# Reading a binder surface against FlaF

Target, the flagellar biosynthesis regulatory protein FlaF (possibly one domain of it): MYQFSYAEIMEDGVADAKDRERQALTRSIELLTLARQEEGYTRQAIEALFYTRRVWIRLIEDLKQPENQLDAELRANLISIAIWILKECDRIRKRQSTNFQGIIDVTTIIRDGLK
Starting design, a 94-residue minibinder: KKKSRSFLAHFIKEELEKLFKVMMKYLTTPKSKKNAKKAEKLMKKKKAKLSANVRLAVIAAAALMDDDDFEEDVEELIEIVEEIEEEEEEEEEE

In silico complex, binder last:
């Protein structure tokens, strides 16, 4: 299981942190895409939502740090979107939504913005 | 300087336009418009001190929400983003 932390980022000697961030987002997209295709609430769908939630929680925590170098307006915008994603993941897990595609679309845009 | 590289340290601002385009696909339904109006009223009721772009982001996120805890979730979001913008004001004055 991936563990994404500041310590892992500071210890990266093989790939730069941007590649790890893109890989985490790509894996979330892949898992959600498979989960969307598997009608019903399978174990794989639950694991995809759990993985996606962990990625976005770490993103929110990083965006909330005062030393984050993105400007405050951008950080606030991204946090607003991330919180919606966390709530939507929770609603899907509770069987109150099936909007996997919305989460995939937003996550794809964020991944592509990491250049 | 501690650094810790953020997950989005290198995010490109132009991609925000694409993000809002995707979210706007969902803002045309009667439900999303109703949620957007509720969020706007809630921000006025709380007298939220948010920049115009952040207000739009809160409205867009709220319009995409569809849950029973809508008002609590939007209030929590407003509090988080207000705290962030207050921190930036303090840093600019220093």
């Amino acid at each position: 299981m991936y563990q994404f932390s500041y310590a892992e980022i500071m210890e990266d000697g093989v790939a730069d942190a941007k590649d790890r961030e893109r890989q985490a987002l790509t894996r979330s997209i892949e898992l959600l895409t498979l989960a969307r295709q598997e009608e019903g609430y399978t174990r794989q769908a639950i694991e995809a939502l759990f993985y996606t939630r962990r990625v976005w929680i770490r993103l929110i925590e990083d965006l909330k740090q005062p030393e984050n170098q993105l400007d405050a307006e951008l950080r606030a915008n991204l946090i607003s979107i991330a919180i919606w994603i966390l709530k939507e993941c929770d609603r899907i897990r509770k069987r109150q939504s099936t909007n996997f595609q919305g989460i995939i679309d937003v996550t794809t845009i964020i991944r592509d913005g990491l250049k | 300087k501690k650094k810790s590289r953020s997950f989005l340290a290198h995010f490109i601002k132009e991609e925000l336009e694409k993000l809002f385009k995707v979210m706007m696909k969902y803002l045309t339904t009667p439900k999303s418009k109703k949620n957007a109006k509720k969020a706007e009223k809630l921000m006025k009721k709380k007298k939220a001190k948010l920049s115009a772009n952040v207000r739009l982001a809160v409205i867009a996120a709220a319009a995409l929400m569809d849950d029973d805890d809508f008002e609590e979730d939007v209030e929590e979001l407003i509090e988080i983003v207000e705290e962030i913008e207050e921190e930036e004001e303090e840093e600019e004055e220093e």

Everything here is computed: a model predicts the structures, and a score taken from those predictions, not a lab assay, settles each outcome.

## The leading loop and the first helix

Can I order F11E plus D67F without worrying about losing binding?

Both binder residues sit in loops. The starting design is the running best, and it has no reliable predicted placement on the target, so no contacts can be assigned to F11 or D67.

Prediction: No, binding likely drops. This mutant has no reliable placement either, so the contacts can't explain the result. The running best stays as it was.

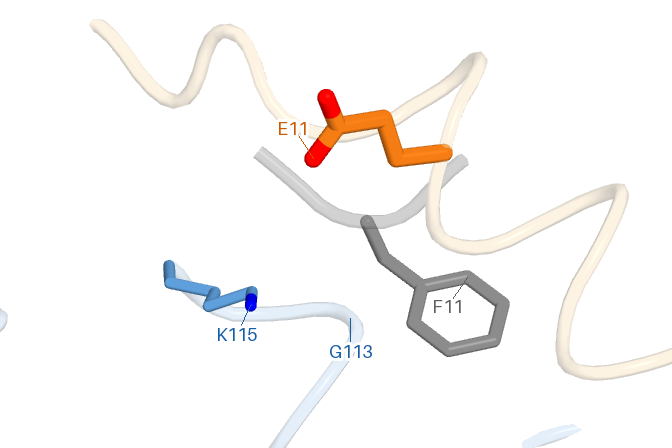
Close-up of F11E, with the old binder laid onto the new pose: old side chain gray, new one orange, and target residues G113 and K115 blue. These views use one predicted model apiece and draw its polar contacts as dashes; the discussion ignores those that don't recur across predictions.

Is the set L19Q, V22R and M65I something I'd regret ordering, binding-wise?

L19 and V22 are on the binder's first helix, and M65 is in a loop. None has a contact that can be trusted yet.

Prediction: Probably; binding gets worse. The mutant still lacks a dependable pose. Two of the edits replace greasy helix residues with polar or charged ones, which may hurt, but the three edits can't be separated. None is kept.

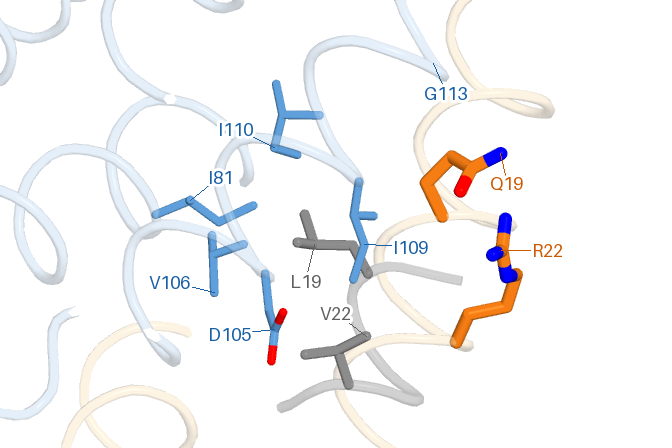
Close-up of L19Q and V22R, with target residues I81, D105, V106, I109, I110 and G113.

Would L19V strengthen how the binder grips the target?

This is a single edit on the first helix, and L19 starts with no dependable contact.

Prediction: Yes, it strengthens binding. The complex now has a pose to read, in which V19 sits against the target's I81, I109 and I110. The likely reason is that a smaller greasy side chain suits this greasy patch. V19 is carried forward into the running best.

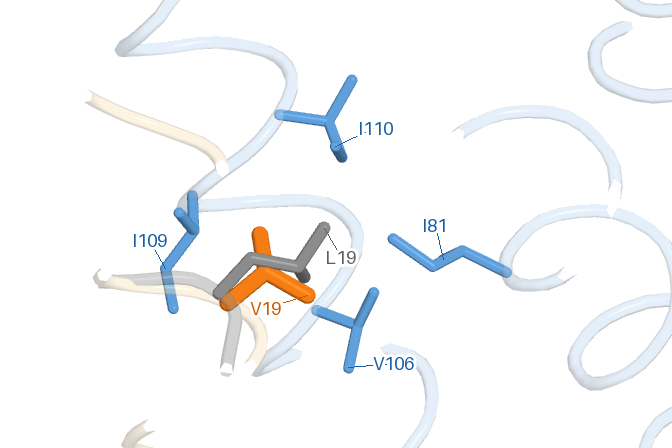
Close-up of L19V, with target residues I81, V106, I109 and I110.

Can I order F11M, F20R and N53F together without worrying about losing binding?

In the running best, loop residue F11 lies against the target's L74, L78, I110, G113 and L114. On helix 1, F20 meets N77 and I81. On helix 3, N53 contacts E73 and hydrogen-bonds to it.

Prediction: Probably not; binding likely drops, though this call is less certain. M11 keeps only G113, R20 finds no lasting partner, and F53 moves to N77. Binder residues F7 and L8 also lose their contacts with the target's E21. Lost contact is the plausible cause, but no single edit can be blamed. The running best stands.

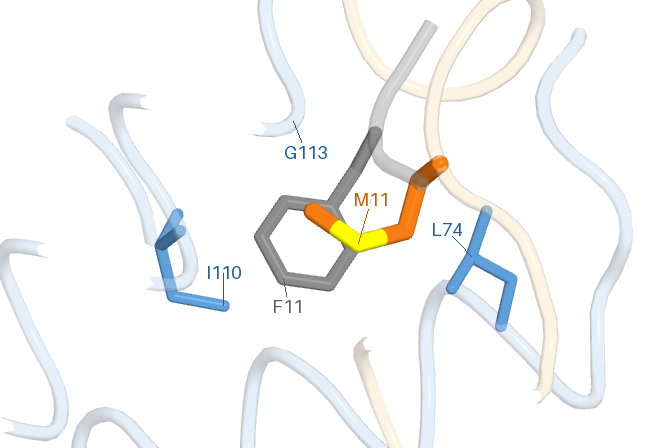
Close-up of F11M, with the old binder laid onto the new pose and target residues L74, I110 and G113.

## The third helix and its neighbors

Is A61I something I'd regret ordering, binding-wise?

A61 is on the binder's third helix, where it only grazes the target's S80 and W84.

Prediction: Not really; binding is about unchanged. I61 makes fuller contact with S80, W84 and also I81. Meanwhile L8 loses a backbone hydrogen bond to E21, A57 leaves N77, and E87 leaves P66. The gains and losses may cancel. A61 stays.

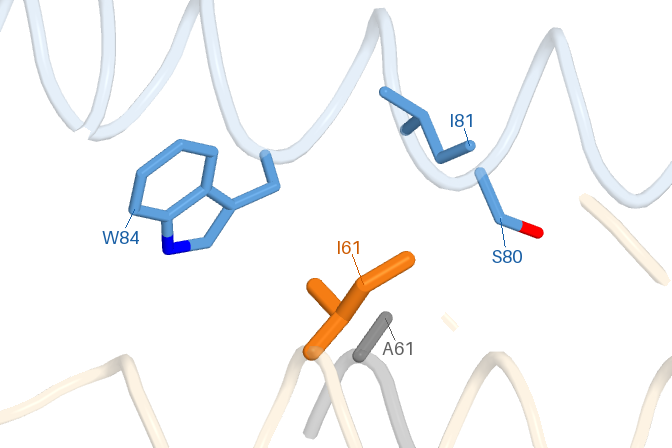
Close-up of A61I, with target residues S80, I81 and W84.

Would F7K, E15D and N53I together strengthen how the binder grips the target?

Loop residue F7 rests on the target's E21 and hydrogen-bonds to it through its backbone. On helix 1, E15 touches G113. On helix 3, N53 contacts E73 and hydrogen-bonds to it.

Prediction: No, it weakens the grip. The dependable pose disappears, so there are no new contacts to compare. A lysine at 7 could in principle attract the acidic E21, yet that is not enough to rescue this combination. Which edit does the harm is unknown, and all three are dropped.

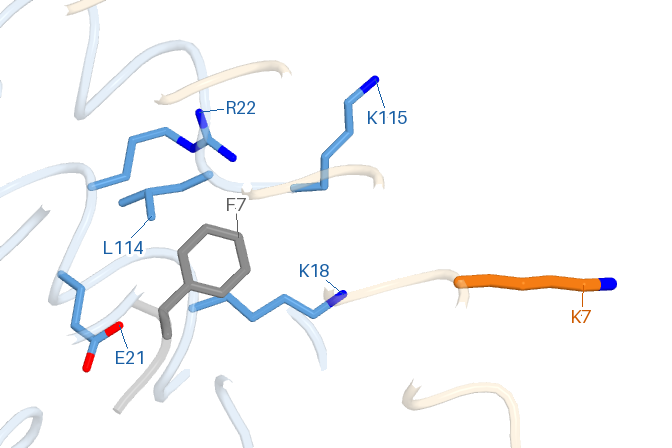
Close-up of F7K, with the variant laid onto the earlier design's pose and target residues K18, E21, R22, L114 and K115.

Can I order K13S, E76D and I84P without worrying about losing binding?

On helix 1, K13 forms a salt bridge with the target's D71. On helix 4, E76 forms one with K87, and I84 lies against I79.

Prediction: Yes, binding should hold roughly steady. That is despite real losses: S13 only brushes L74, while D76 and P84 have no lasting contact. Elsewhere, S51 gains a hydrogen bond to E73 and V81 reaches I79, which may compensate. Because the mutant is no better, the running best is unchanged.

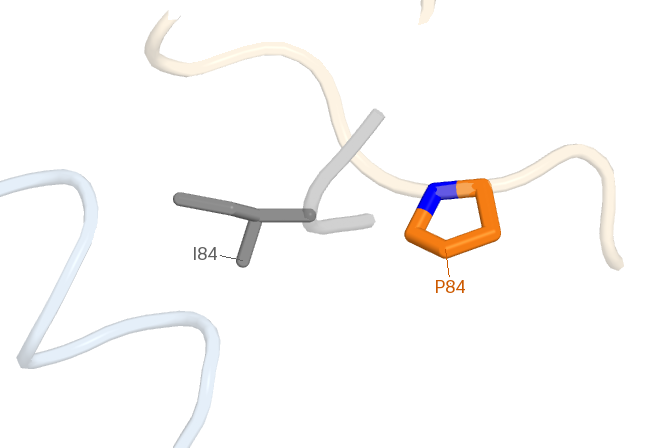
Close-up of I84P, with the old binder laid onto the new pose and no target residue close enough to be drawn.

## Back to the first helix

Is L16K something I'd regret ordering, binding-wise?

L16 is on the first helix, and its contact is with the target's N77.

Prediction: Probably; binding gets worse. The reliable pose is lost with this one edit, so the effect belongs to position 16. A likely reason is that a long, charged side chain is a poor substitute for a greasy one here. L16 stays.

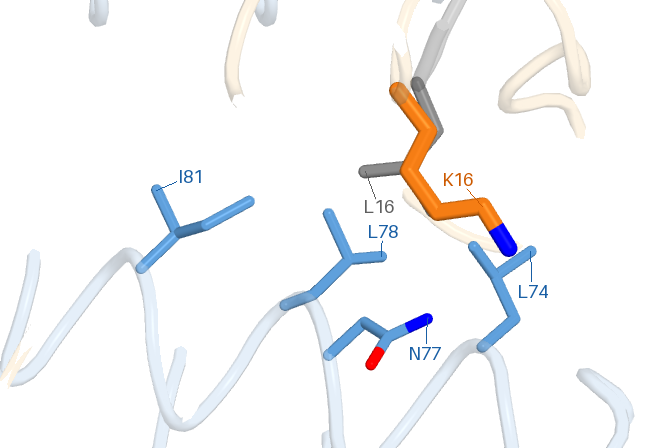
Close-up of L16K, with target residues L74, N77, L78 and I81.

Would S4P, V19L and M65L together strengthen how the binder grips the target?

S4, in the leading loop, has no lasting contact. V19 touches the target's I81, I109 and I110, and loop residue M65 touches W84.

Prediction: No, it weakens the grip, and by a large margin. No dependable pose remains. Undoing V19 fits the earlier gain from L19V, but S4P and M65L changed too, so the blame is shared. The running best keeps V19.

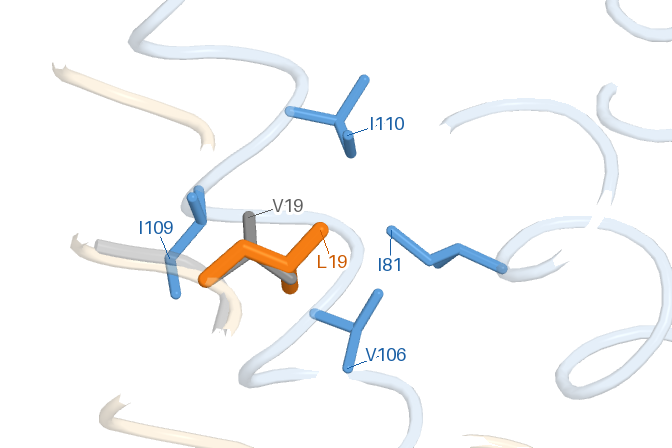
Close-up of V19L, with target residues I81, V106, I109 and I110.

## The patch around A72 and E73

Can I order S51T, E85Y and E88Q without worrying about losing binding?

S51 is in a loop and E85 is on helix 4, and neither has a lasting contact. E88, also on helix 4, touches the target's A72.

Prediction: Yes, binding should improve, and by a large margin. T51 contacts E73 and hydrogen-bonds to it, Y85 covers A72 and E73, and Q88 stays on A72 while hydrogen-bonding to its backbone. The mutant also loses K13's salt bridge with D71 and N53's hydrogen bond to E73. Removing two negative charges near the acidic E73 may help, though the three edits share the credit. All three join the running best.

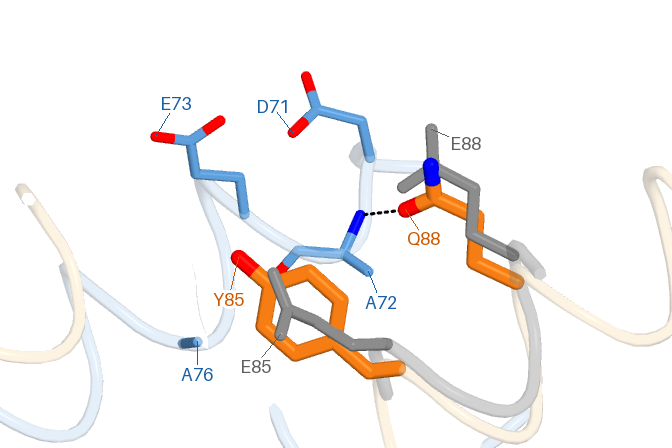
Close-up of E88Q and E85Y, with the old binder laid onto the new pose and target residues D71, A72, E73 and A76.

## The leading loop in its groove

Is F7I plus L8F something I'd regret ordering, binding-wise?

These are loop neighbors. F7 touches the target's E21 and L59, and L8 touches L78 and L114.

Prediction: No, it improves binding. I7 now meets A17, K18, E21 and L114, while F8 reaches L59, L63, L70, L78, I110 and L114. The larger aromatic ring at 8 probably fills more of this greasy groove, but the edits were made as a pair. Both are carried forward.

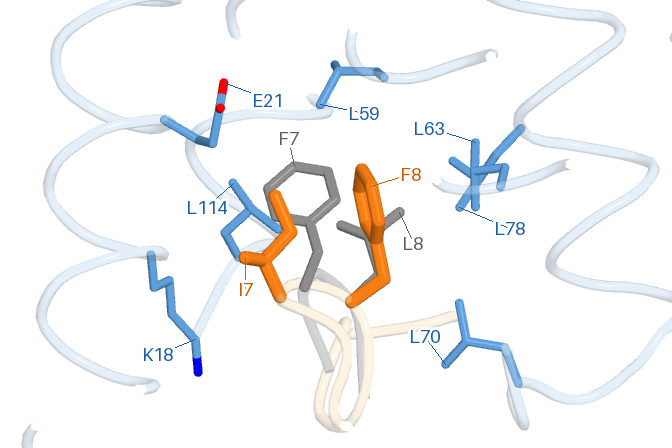
Close-up of L8F and F7I, with target residues K18, E21, L59, L63, L70, L78 and L114.

Would F11I, I12T and F20L together strengthen how the binder grips the target?

F11 lies against the target's L74, I110, G113 and L114. I12 touches G113 and K115 and shares a backbone-to-backbone hydrogen bond with G113. F20, on helix 1, touches N77 and I81.

Prediction: Yes, it strengthens binding. Yet the edited residues touch less: I11 keeps L74, I110 and G113, while T12 and L20 only graze K115 and N77. L16 does gain L74, but the contacts don't really explain the improvement. The running best takes all three edits.

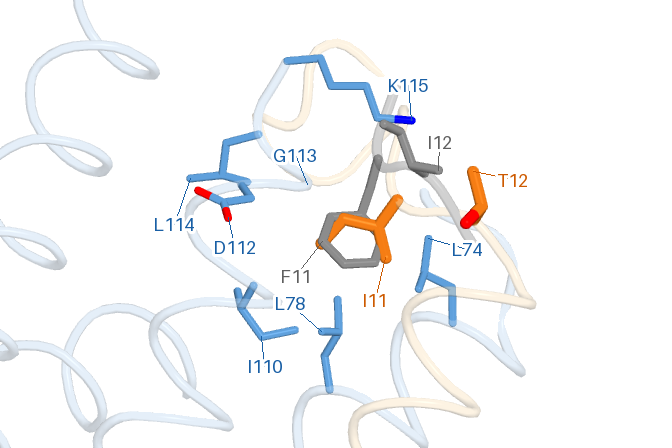
Close-up of F11I and I12T, with target residues L74, L78, I110, D112, G113, L114 and K115.

## Position 87 on the fourth helix

Can I order E87I without worrying about losing binding?

E87 is on helix 4 and forms a salt bridge with the target's R75.

Prediction: No, binding likely drops. I87 has no lasting contact with the target. As a single edit, this points to position 87 itself: a greasy side chain cannot replace the polar link to a positively charged arginine. E87 stays for now.

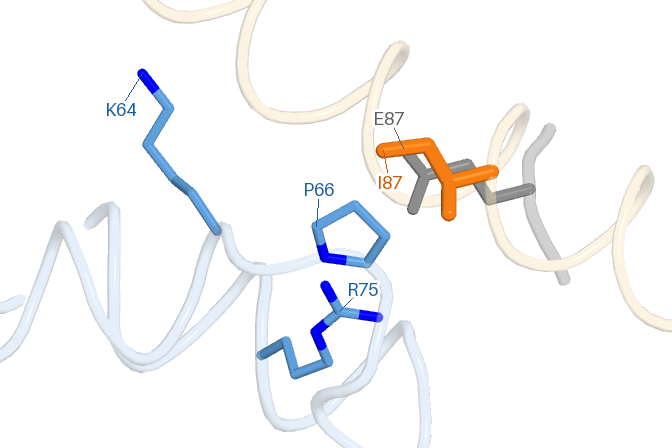
Close-up of E87I, with target residues K64, P66 and R75.

Is the set L16I, A48G and E87Q something I'd regret ordering, binding-wise?

L16 touches the target's L74 and N77, loop residue A48 touches nothing lasting, and E87 has its salt bridge with R75.

Prediction: No, it improves binding. I16 keeps L74 and N77 and adds L78. Q87 gives up the charge but hydrogen-bonds to R75 and also meets P66. G48 still has no contact. Better greasy contact at 16 and a retained polar link at 87 are both plausible reasons, and they can't be separated. All three edits enter the running best.

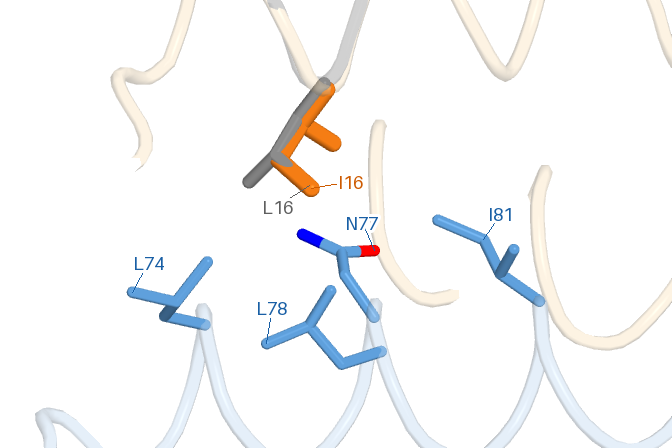
Close-up of L16I, with target residues L74, N77, L78 and I81.

## The edges of the interface

Would A9S strengthen how the binder grips the target?

A9 is in the leading loop and only skims the target's L70.

Prediction: No, binding stays roughly where it was. S9 skims L70 in the same way, and K3 picks up a contact with Q69. A small swap at a marginal contact would be expected to matter little. A9 is retained.

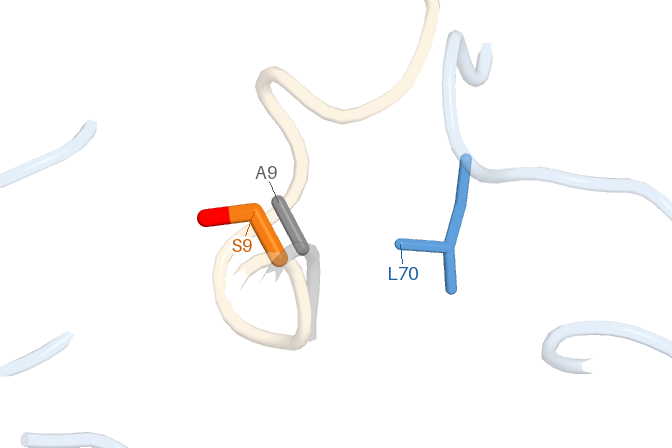
Close-up of A9S, with target residue L70.

Can I order K3Q, A61G and L77E without worrying about losing binding?

Loop residue K3 grazes the target's Q69. On helix 3, A61 touches I83 and W84. On helix 4, L77 touches I83.

Prediction: No, binding likely drops. Q3 still grazes Q69, but G61 only skims W84 and K87. E77 stays on I83 and adds a hydrogen bond to S80, and V54 loses E73. Weaker contact at 61 or a charge beside greasy I83 could be responsible; the combination doesn't say which. None of the three is adopted.

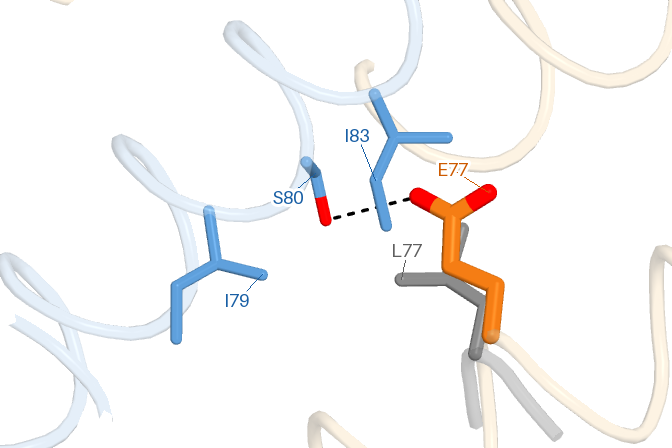
Close-up of L77E, with target residues I79, S80 and I83.

## The design that comes out on top

The best design is the one carrying L16I, A48G and E87Q on top of the earlier accepted edits. It is predicted to be far better than the start, with a confident interface.

Final design: KKKSRSIFAHITKEEIEKVLKVMMKYLTTPKSKKNAKKAEKLMKKKKGKLTANVRLAVIAAAALMDDDDFEEDVEELIEIVEEIYEQQEEEEEE

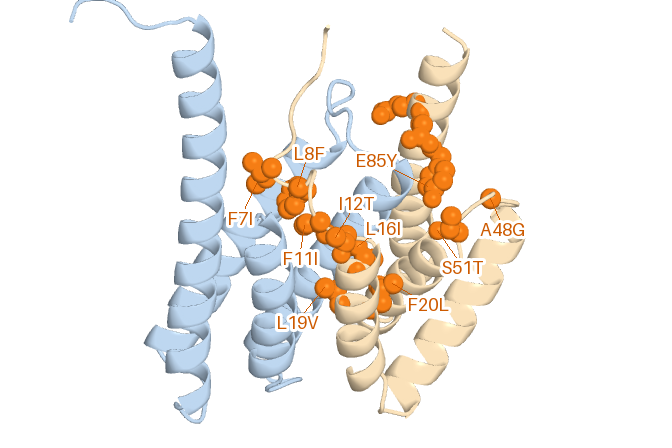
The whole final complex, target pale blue and binder pale orange, with the side chains that differ from the start as orange spheres.

## What this target wants from a binder

The predictions favor a greasy face along the binder's leading loop and first helix. Positions 7, 8, 11, 16 and 19 carry it, resting largely on the target's L74, L78, I81, I109, I110 and L114. Valine at 19 and a greasy residue at 16 have the clearest support, because single edits tested them. Isoleucine at 7 and phenylalanine at 8 are favored as a pair. Isoleucine at 11 is favored only as part of a group.

Around the target's A72 and E73, the predictions favor uncharged side chains that can hydrogen-bond or cover the surface: threonine at 51, tyrosine at 85 and glutamine at 88, again credited together. Position 87 wants a polar partner for the target's R75. Glutamate and glutamine both provide one, and isoleucine does not.

At 61, alanine is adequate, and extra bulk brings no predicted gain. Other contacts in the final model, such as L64 against W84 and the salt bridge between D66 and K94, were never tested by an edit.

What to avoid, by these predictions, is lysine at 16 and isoleucine at 87. Be wary too of leucine at 19, and of polar or charged residues elsewhere on the greasy face, though much of that evidence comes from combined edits. Finally, contact counts alone mislead: K13's salt bridge vanishes in a mutant predicted to be far better.